The binder, an antibody Fv, covered a largely helical face of a phosphopantetheine binding protein from an unclassified Streptomyces, where exposed hydrophobic side chains lay beside a cluster of acidic ones. Every structure and outcome described here was predicted, and none rests on a binding measurement.

Target sequence: MSDTPLGQVLTAASEILMREVGPEDDFFSAGGDSVAAVELVTELEKMFHTEIDLELVLTQPDFAALATVLADVSASRDR

Starting design: VH: EVQLVESGGGLVQPGGSLRLSCAASGFTSSSNAMTWVRQAPGKGLEWVSVIYGSGSTYYADSVKGRFTISRHNSKNTLFLQMNSLRAEDTAVYYCARFISGRLKYVWGQGTTVTVSS VL: DIQMTQSPSSLSASVGDRVTITCRASQSVNMVLNWYQQKPGKAPKLLIFAAILLQTGAPSRFSGSGSGTDFTLTISSLQPEDFATYYCQQFTYNYPWTFGQGTKLEIK

Predicted structure:
């Protein structure tokens, strides 16, 4: 997995869900629930070094969309 | 403690315009989503609009083309520009936002918009 | 649009009762659903985030359950201050976001 935002999201999500996930997978369809979402946010906050809204994670259609939004959030905070 | 304060409500005739503001006070953390919700007298809650930190916006069908949501990033202020107002837009307008990492979703106290001749 | 239907529309209960309010979505919203409490003349307050997560500072007698299309808000032991109207809301990426019509809870 690369160090790109997408690679980081897929790594974190695969670890939390205990299965390999791809860019087009939906968090809930891949076996996620609200507790797992809290765990995922916690891990993503460590990887991206920023606070991440739980609502943001829950409202993305797939992991690719999530990674795009997280890249934007990280870039905004670095400015 | 974070507080949200809406302003800009008032009495306006049909076809008129109003601009609502929502300012955060106290502690402000970054928030990706900021929302407007309204409640007509004696009725339930109706979602109006959301804006994300990315700039993406979404609207209820009843307000599309008439209302514009925006935010002032440096001042953490939310706006709702309401044009072509109708009687059915009469409501208390609330702003709301999620406080990241705390499971806290904060609502303002509301500002009243009355559209009447 | 995803329609949210609450049941019952109103109910009356005594202090100490266990109260259950349901919300049904017209299509799956996974767990992307909130519960709010609104007292007369006041702004709504979040009680339950994402179907089951209790809002910081909300009383532990409130709990949420469900996923997909069927959701439940439970008050384990009703208190006088729980007189309010309760709303569910879905906030999925399938816009618009929608609320249920509300459930008015009266304390005997």
């Amino acid at each position: 997995m690369s160090d790109t935002p997408l690679g980081q999201v897929l790594t974190a999500a695969s670890e939390i869900l205990m299965r390999e996930v791809g860019p087009e997978d939906d968090f809930f369809s891949a076996g996620g629930d609200s507790v797992a979402a809290v765990e995922l946010v916690t891990e993503l906050e460590k990887m991206f070094h920023t606070e991440i809204d739980l609502e943001l994670v829950l409202t993305q259609p797939d992991f690719a969309a999530l990674a795009t939004v997280l890249a934007d959030v990280s870039a905004s905070r670095d400015r | 403690e974070v507080q949200l304060v809406e302003s800009g409500g008032g009495l306006v005739q049909p076809g008129g315009s109003l601009r609502l503001s929502c300012a955060a006070s106290g502690f402000t953390s970054s928030s990706n989503a900021m929302t407007w919700v309204r409640q007509a007298p004696g009725k339930g809650l109706e979602w109006v609009s959301v804006i994300y930190g990315s700039g993406s916006t979404y609207y209820a069908d009843s307000v599309k083309g008439r209302f514009t949501i925006s935010r002032h990033n440096s001042k953490n202020t939310l706006f709702l520009q309401m044009n072509s107002l109708r009687a059915e837009d009469t409501a208390v307008y609330y702003c709301a936002r999620f406080i990241s990492g705390r499971l806290k979703y904060v609502w303002g106290q509301g500002t009243t918009v009355t559209v009447s001749s | 649009d995803i329609q949210m239907t609450q049941s019952p529309s109103s109910l009356s209960a005594s202090v100490g009762d266990r109260v259950t309010i349901t919300c049904r979505a017209s299509q799956s919203v996974n767990m992307v659903l909130n519960w709010y409490q609104q007292k007369p003349g006041k702004a709504p307050k979040l009680l339950i985030f994402a179907a089951i997560l209790l809002q910081t500072g909300a009383p532990s007698r409130f709990s949420g359950s469900g996923s997909g299309t069927d959701f439940t808000l439970t008050i384990s032991s009703l208190q006088p201050e729980d007189f309010a109207t309760y709303y569910c809301q879905q906030f999925t990426y399938n816009y618009p976001w929608t609320f249920g019509q509300g459930t008015k809870l009266e304390i005997k």

Numbering runs sequentially along each chain. Binder residues are marked heavy or light, and all others belong to the target. Each variant was built on, and compared with, the reference, meaning the best design up to that point.

The first variant changed light phenylalanine 49 to serine and light alanine 50 to histidine. Its predicted interface was far worse than the reference's. The framework phenylalanine had rested against Leu54, Glu55 and Leu58, while the alanine's backbone hydrogen-bonded to Ser34. No reliable pose emerged, so lost hydrophobic cover and added bulk both remained possible causes.

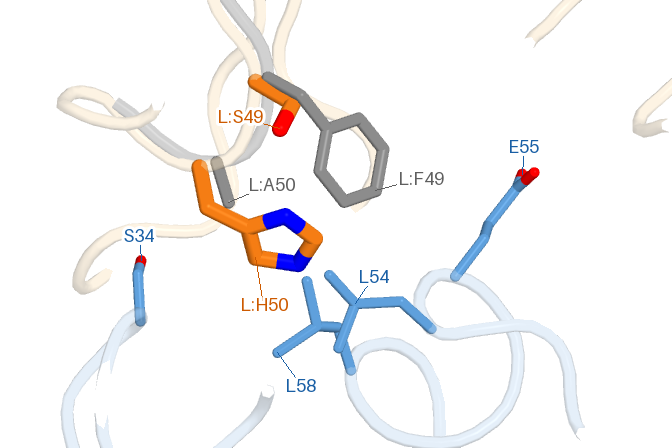
Light Phe49 to serine and light Ala50 to histidine, laid onto the earlier pose near Ser34, Leu54, Glu55 and Leu58, with old side chains gray, new ones orange and target residues blue. Each close-up shows one of several predicted models, with close polar atoms joined by dashes; the text follows the consensus of the predictions, so the two can differ.

With heavy serine 100 changed to lysine and light phenylalanine 91 to glutamine, binding was predicted to be far weaker. The serine, in CDR-H3, had hydrogen-bonded to Asp53 and the Ile52 backbone, and the CDR-L3 phenylalanine had lain against Glu55, Leu58 and Thr59. The variant could not be placed with confidence, and neither swap could be singled out.

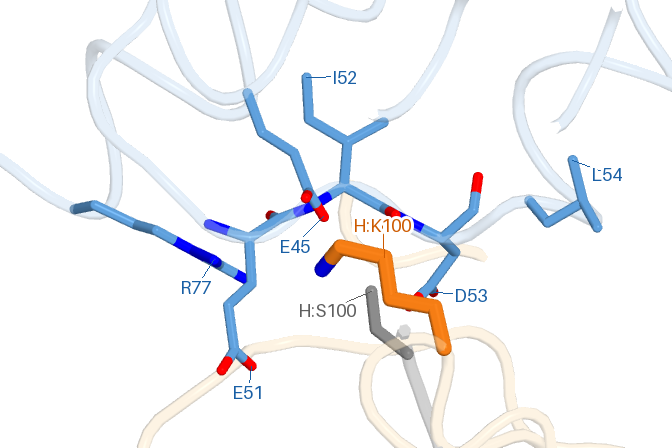
Heavy Ser100 to lysine, laid onto the earlier pose near Glu51, Ile52 and Asp53.

In the modelled complex, changing light tyrosine 93 to tryptophan left binding about as favorable as before. Either ring sat against Pro61, suggesting that both supplied the flat surface that suits a proline. The tyrosine stayed.

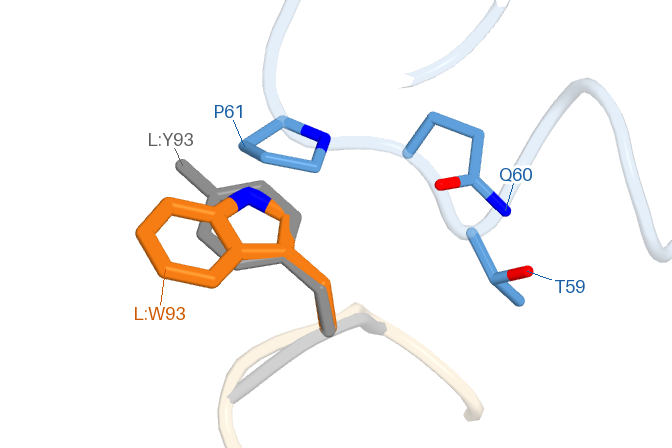
Light Tyr93 to tryptophan, beside Thr59, Gln60 and Pro61.

Heavy asparagine 32 to tyrosine, in CDR-H1, gave a poorer predicted interface. The asparagine had touched Leu56 and hydrogen-bonded through its backbone to Asp53. The tyrosine leaned on Asp53 and bonded to Glu51 instead, and the pose shifted. Heavy Arg97 gained a salt bridge to Asp53, but heavy Phe98 left Asp53 and Leu54, and light Phe49 left Leu58. The ring apparently displaced more than it added.

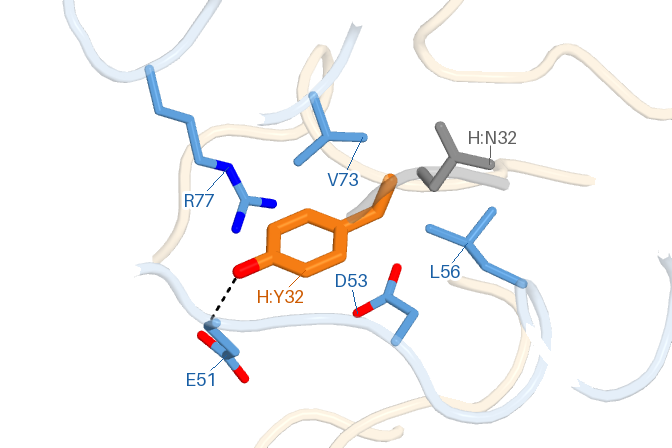
Heavy Asn32 to tyrosine, near Glu51, Asp53 and Leu56.

Versus the reference, heavy leucine 103 to valine with light leucine 53 to phenylalanine was expected to bind worse. The valine lost the leucine's faint contact with Leu54. The phenylalanine kept Ser34 and reached Val38, but light Met31 came away from Phe28. Either swap could have been responsible.

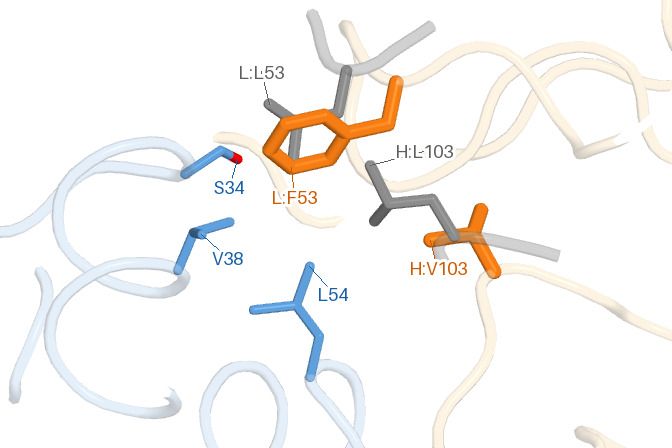
Heavy Leu103 to valine and light Leu53 to phenylalanine, with Ser34, Val38 and Leu54.

The variant carrying heavy serine 100 to valine and light tryptophan 97 to tyrosine bound less favorably in the model. Valine still touched Asp53 but, lacking a hydroxyl, made neither of the serine's hydrogen bonds. Both light-chain rings only grazed Glu55, so the lost bonds were the likelier, though unproven, cause.

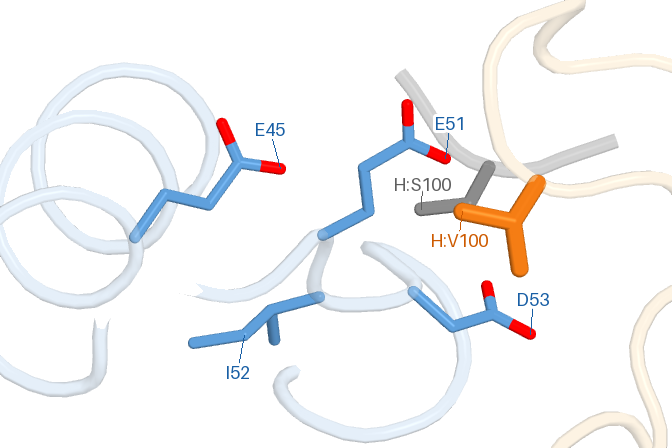
Heavy Ser100 to valine, near Glu51, Ile52 and Asp53.

Heavy serine 100 to isoleucine, made alone, yielded a worse computed interface. Isoleucine lay against Ile52, Asp53 and Leu54, but the hydrogen bonds vanished and heavy Phe98 lost Asp53 and Leu54. Added hydrophobic surface seemed a poor substitute for a small polar group here.

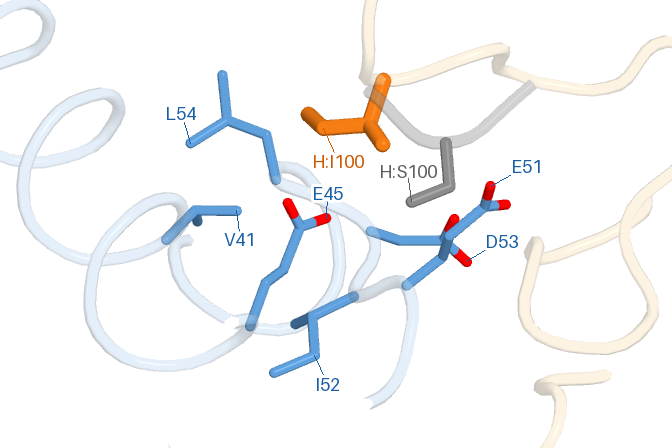
Heavy Ser100 to isoleucine, beside Ile52, Asp53 and Leu54.

Changing light leucine 53 to serine was predicted to weaken binding greatly, and no dependable pose was found. This CDR-L2 leucine had rested on Ser34. Its nonpolar bulk may have helped seat the loop against that helix, although so modest a contact hardly explained the size of the loss.

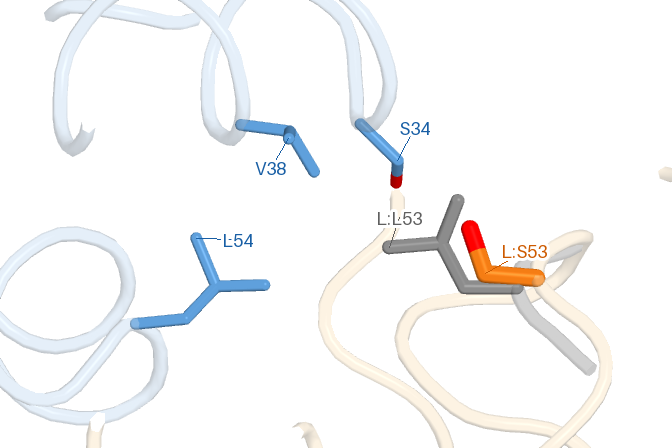
Light Leu53 to serine, laid onto the earlier pose near Ser34, Val38 and Leu54.

Modelled with heavy asparagine 32 changed to glycine, the Fv bound about as favorably as the reference, which was retained. The backbone bond to Asp53 survived, though the Leu56 contact did not. Light Leu53 gained Val38, and heavy Phe98 lost Leu54. Together with the tyrosine result, this suggested that backbone placement mattered more here than the side chain.

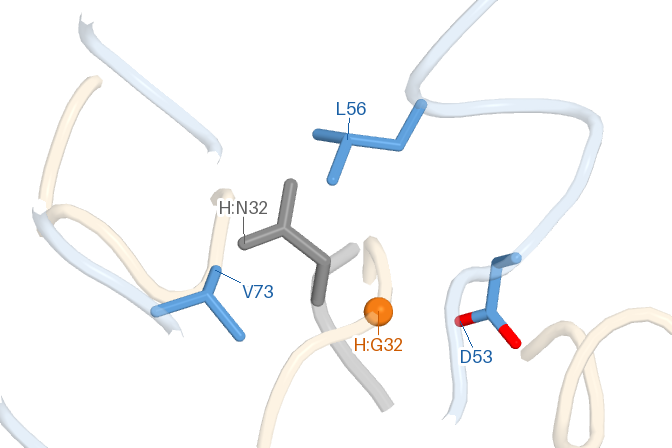
Heavy Asn32 to glycine, near Asp53 and Leu56.

The predicted interface for heavy serine 100 to arginine was worse than the reference's. Despite the surrounding acids, the arginine formed no salt bridge and merely lay against Glu51. The serine's hydrogen bonds were gone, and heavy Phe98 lost Asp53. Complementary charge apparently could not make up for a poor fit.

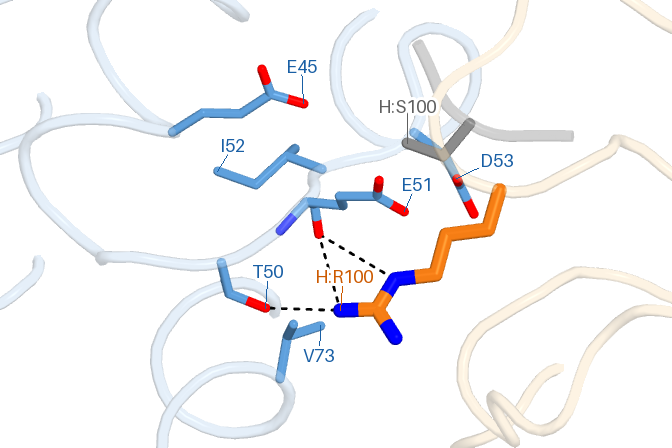
Heavy Ser100 to arginine, among Glu45, Glu51, Ile52 and Asp53.

Heavy alanine 33 to serine with heavy glycine 101 to arginine was expected to bind better, and became the reference. The alanine had only brushed Asp53 and Glu55, and the glycine Ile52. Now the serine hydrogen-bonded to Glu55 and, through its backbone, to Asp53, while the arginine formed a salt bridge with Glu45. These gains apparently outweighed heavy Phe98 leaving Asp53 and Leu54 and light Phe91 leaving Thr59, though the credit could not be divided between the swaps.

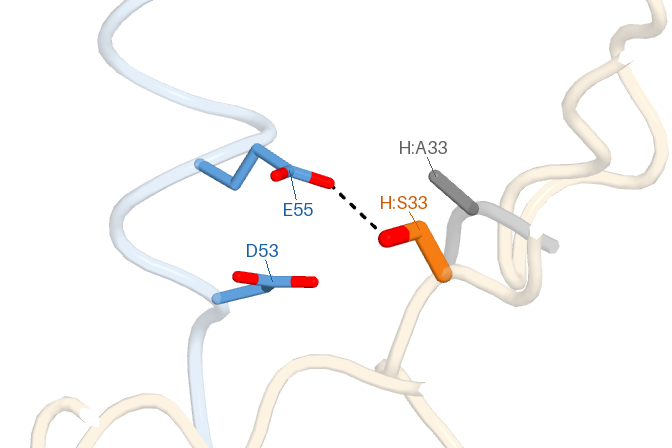
Heavy Ala33 to serine, beside Asp53 and Glu55.

In the model, heavy serine 100 to valine with light methionine 31 to glutamate bound far less favorably. The serine had by now been touching Asp53 and bonding to the Leu54 backbone, whereas valine made no lasting contact. The methionine had covered Phe28, Asp33 and Ser34. Glutamate hydrogen-bonded to Ser34 but abandoned Phe28 and set its charge beside Asp33, a plausible repulsion. Heavy Phe98 also lost Glu55, while light Tyr93 gained Gln60. Both swaps may have contributed.

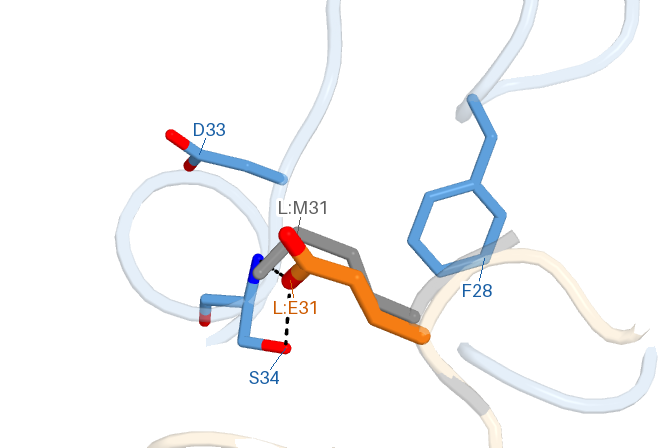
Light Met31 to glutamate, near Phe28, Asp33 and Ser34.

Heavy tyrosine 105 to arginine gave a better predicted interface and was carried forward. The contacts did not explain this: the tyrosine's hydrogen bond to Glu55 disappeared, the arginine made no persistent contact, and heavy Ser100 lost Asp53 and Leu54. Longer-range attraction to the acidic target was one possibility.

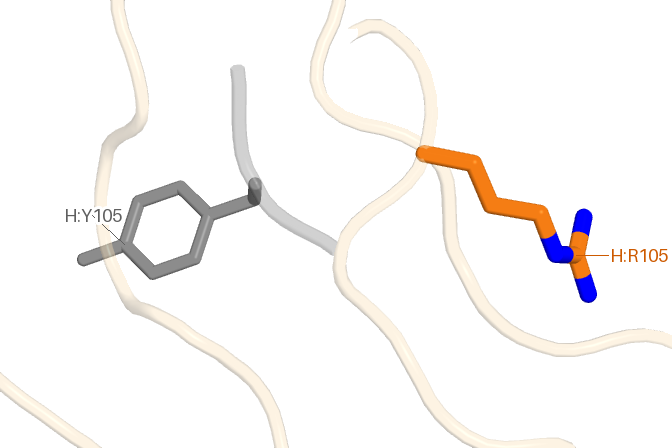
Heavy Tyr105 to arginine, with the old binder laid onto the new pose and no target residue close enough to draw.

Versus this reference, light alanine 50 to asparagine was predicted to bind far worse, with no trustworthy pose. The alanine's backbone bond to Ser34 implied a close approach to the helix. That probably left little room for a larger side chain, a reading consistent with the earlier histidine variant.

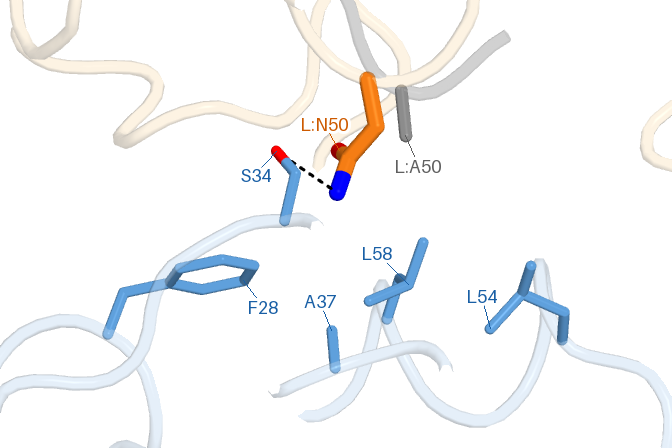
Light Ala50 to asparagine, near Phe28, Ser34, Leu54 and Leu58.

Changing heavy isoleucine 99 to arginine and heavy arginine 105 back to tyrosine made modelled binding far less favorable. The isoleucine had pressed against Glu55, but its replacement found no stable partner, and the restored tyrosine only skimmed Glu55. A new salt bridge from heavy Arg101 to Glu51 and contact between light Met31 and Phe28 did not compensate. Since the pair undid an earlier gain, the isoleucine's share was uncertain.

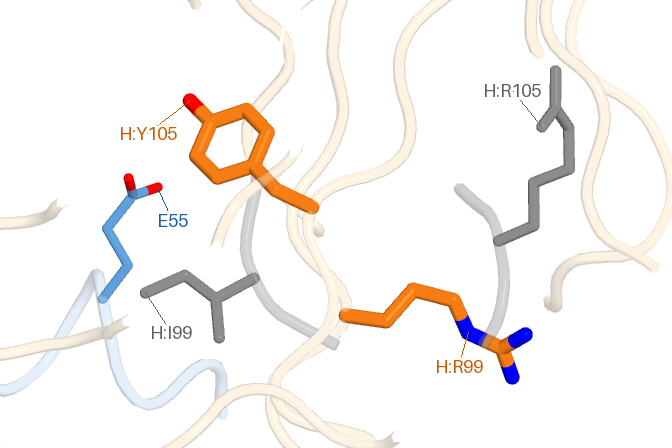
Heavy Ile99 to arginine and heavy Arg105 to tyrosine, with Glu55.

Heavy tyrosine 52 to phenylalanine, in CDR-H2, improved the computed interface and became the reference. The tyrosine had touched Leu56 and hydrogen-bonded to Thr59. Without the hydroxyl, the ring lay across Glu55, Leu56 and Thr59, suggesting that broader packing was worth more here than that bond.

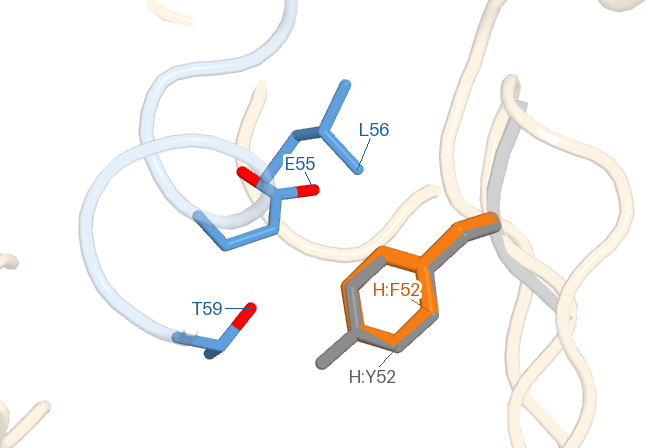
Heavy Tyr52 to phenylalanine, against Glu55, Leu56 and Thr59.

Heavy phenylalanine 98 to lysine was expected to bind far worse than the reference. The ring had rested on Glu55, whereas lysine made only glancing contact with Asp53, Leu54 and Glu55. Heavy Arg105 gained a salt bridge to Glu55 and light Phe49 gained Glu55 and Leu58, but heavy Asn32 lost Asp53 and heavy Ser33 no longer packed against Glu55. The ring may therefore have helped hold CDR-H1 in position.

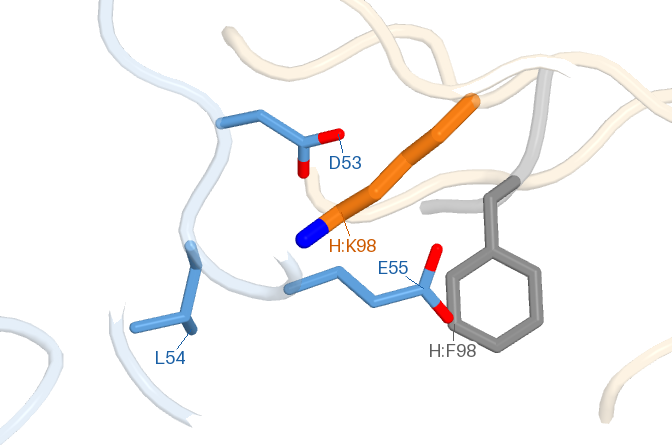
Heavy Phe98 to lysine, near Asp53, Leu54 and Glu55.

The best design overall combined four heavy-chain swaps: alanine 33 to serine, tyrosine 52 to phenylalanine, glycine 101 to arginine and tyrosine 105 to arginine. It was predicted, with a confident pose, to bind far better than the starting design.

Final design: VH: EVQLVESGGGLVQPGGSLRLSCAASGFTSSSNSMTWVRQAPGKGLEWVSVIFGSGSTYYADSVKGRFTISRHNSKNTLFLQMNSLRAEDTAVYYCARFISRRLKRVWGQGTTVTVSS VL: DIQMTQSPSSLSASVGDRVTITCRASQSVNMVLNWYQQKPGKAPKLLIFAAILLQTGAPSRFSGSGSGTDFTLTISSLQPEDFATYYCQQFTYNYPWTFGQGTKLEIK

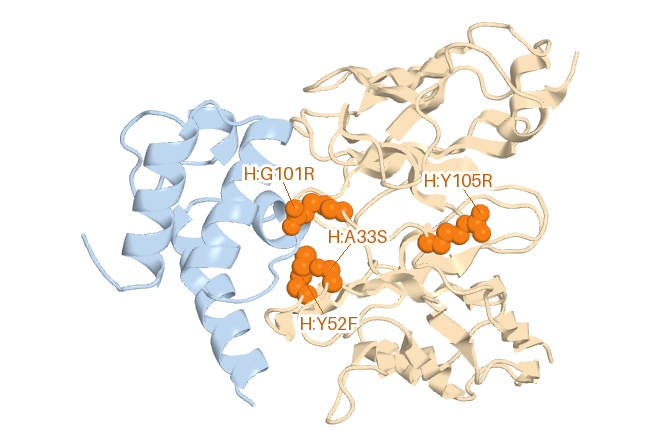
The final complex, with the target pale blue, the binder pale orange and the side chains that differ from the start as orange spheres.

On the acidic patch, the predictions favored hydrogen bonds from small residues, with heavy Asn32 and Ser33 meeting Asp53 and the latter also Glu55. Arginines at heavy 97 and 101 paired with Glu51 and Asp53, and with Glu45, respectively. Arginine was also preferred at heavy 105, without a steady contact. Around Glu55 and its hydrophobic neighbors, the favored designs carried nonpolar side chains: heavy Phe52, Phe98 and Ile99, and light Phe49 and Phe91. Near Ser34 they kept a small light Ala50 and nonpolar light Met31 and Leu53, while either tyrosine or tryptophan at light 93 suited Pro61.

The predictions argued against bulk at heavy 32 or light 50, a small polar residue at light 53, and possibly an acid beside Asp33. They also favored keeping heavy Ser100 over every replacement tried, even though its contacts later faded. Positive charge was no general remedy for this acidic surface, and fared poorly in place of heavy Ser100 or the ring of heavy Phe98.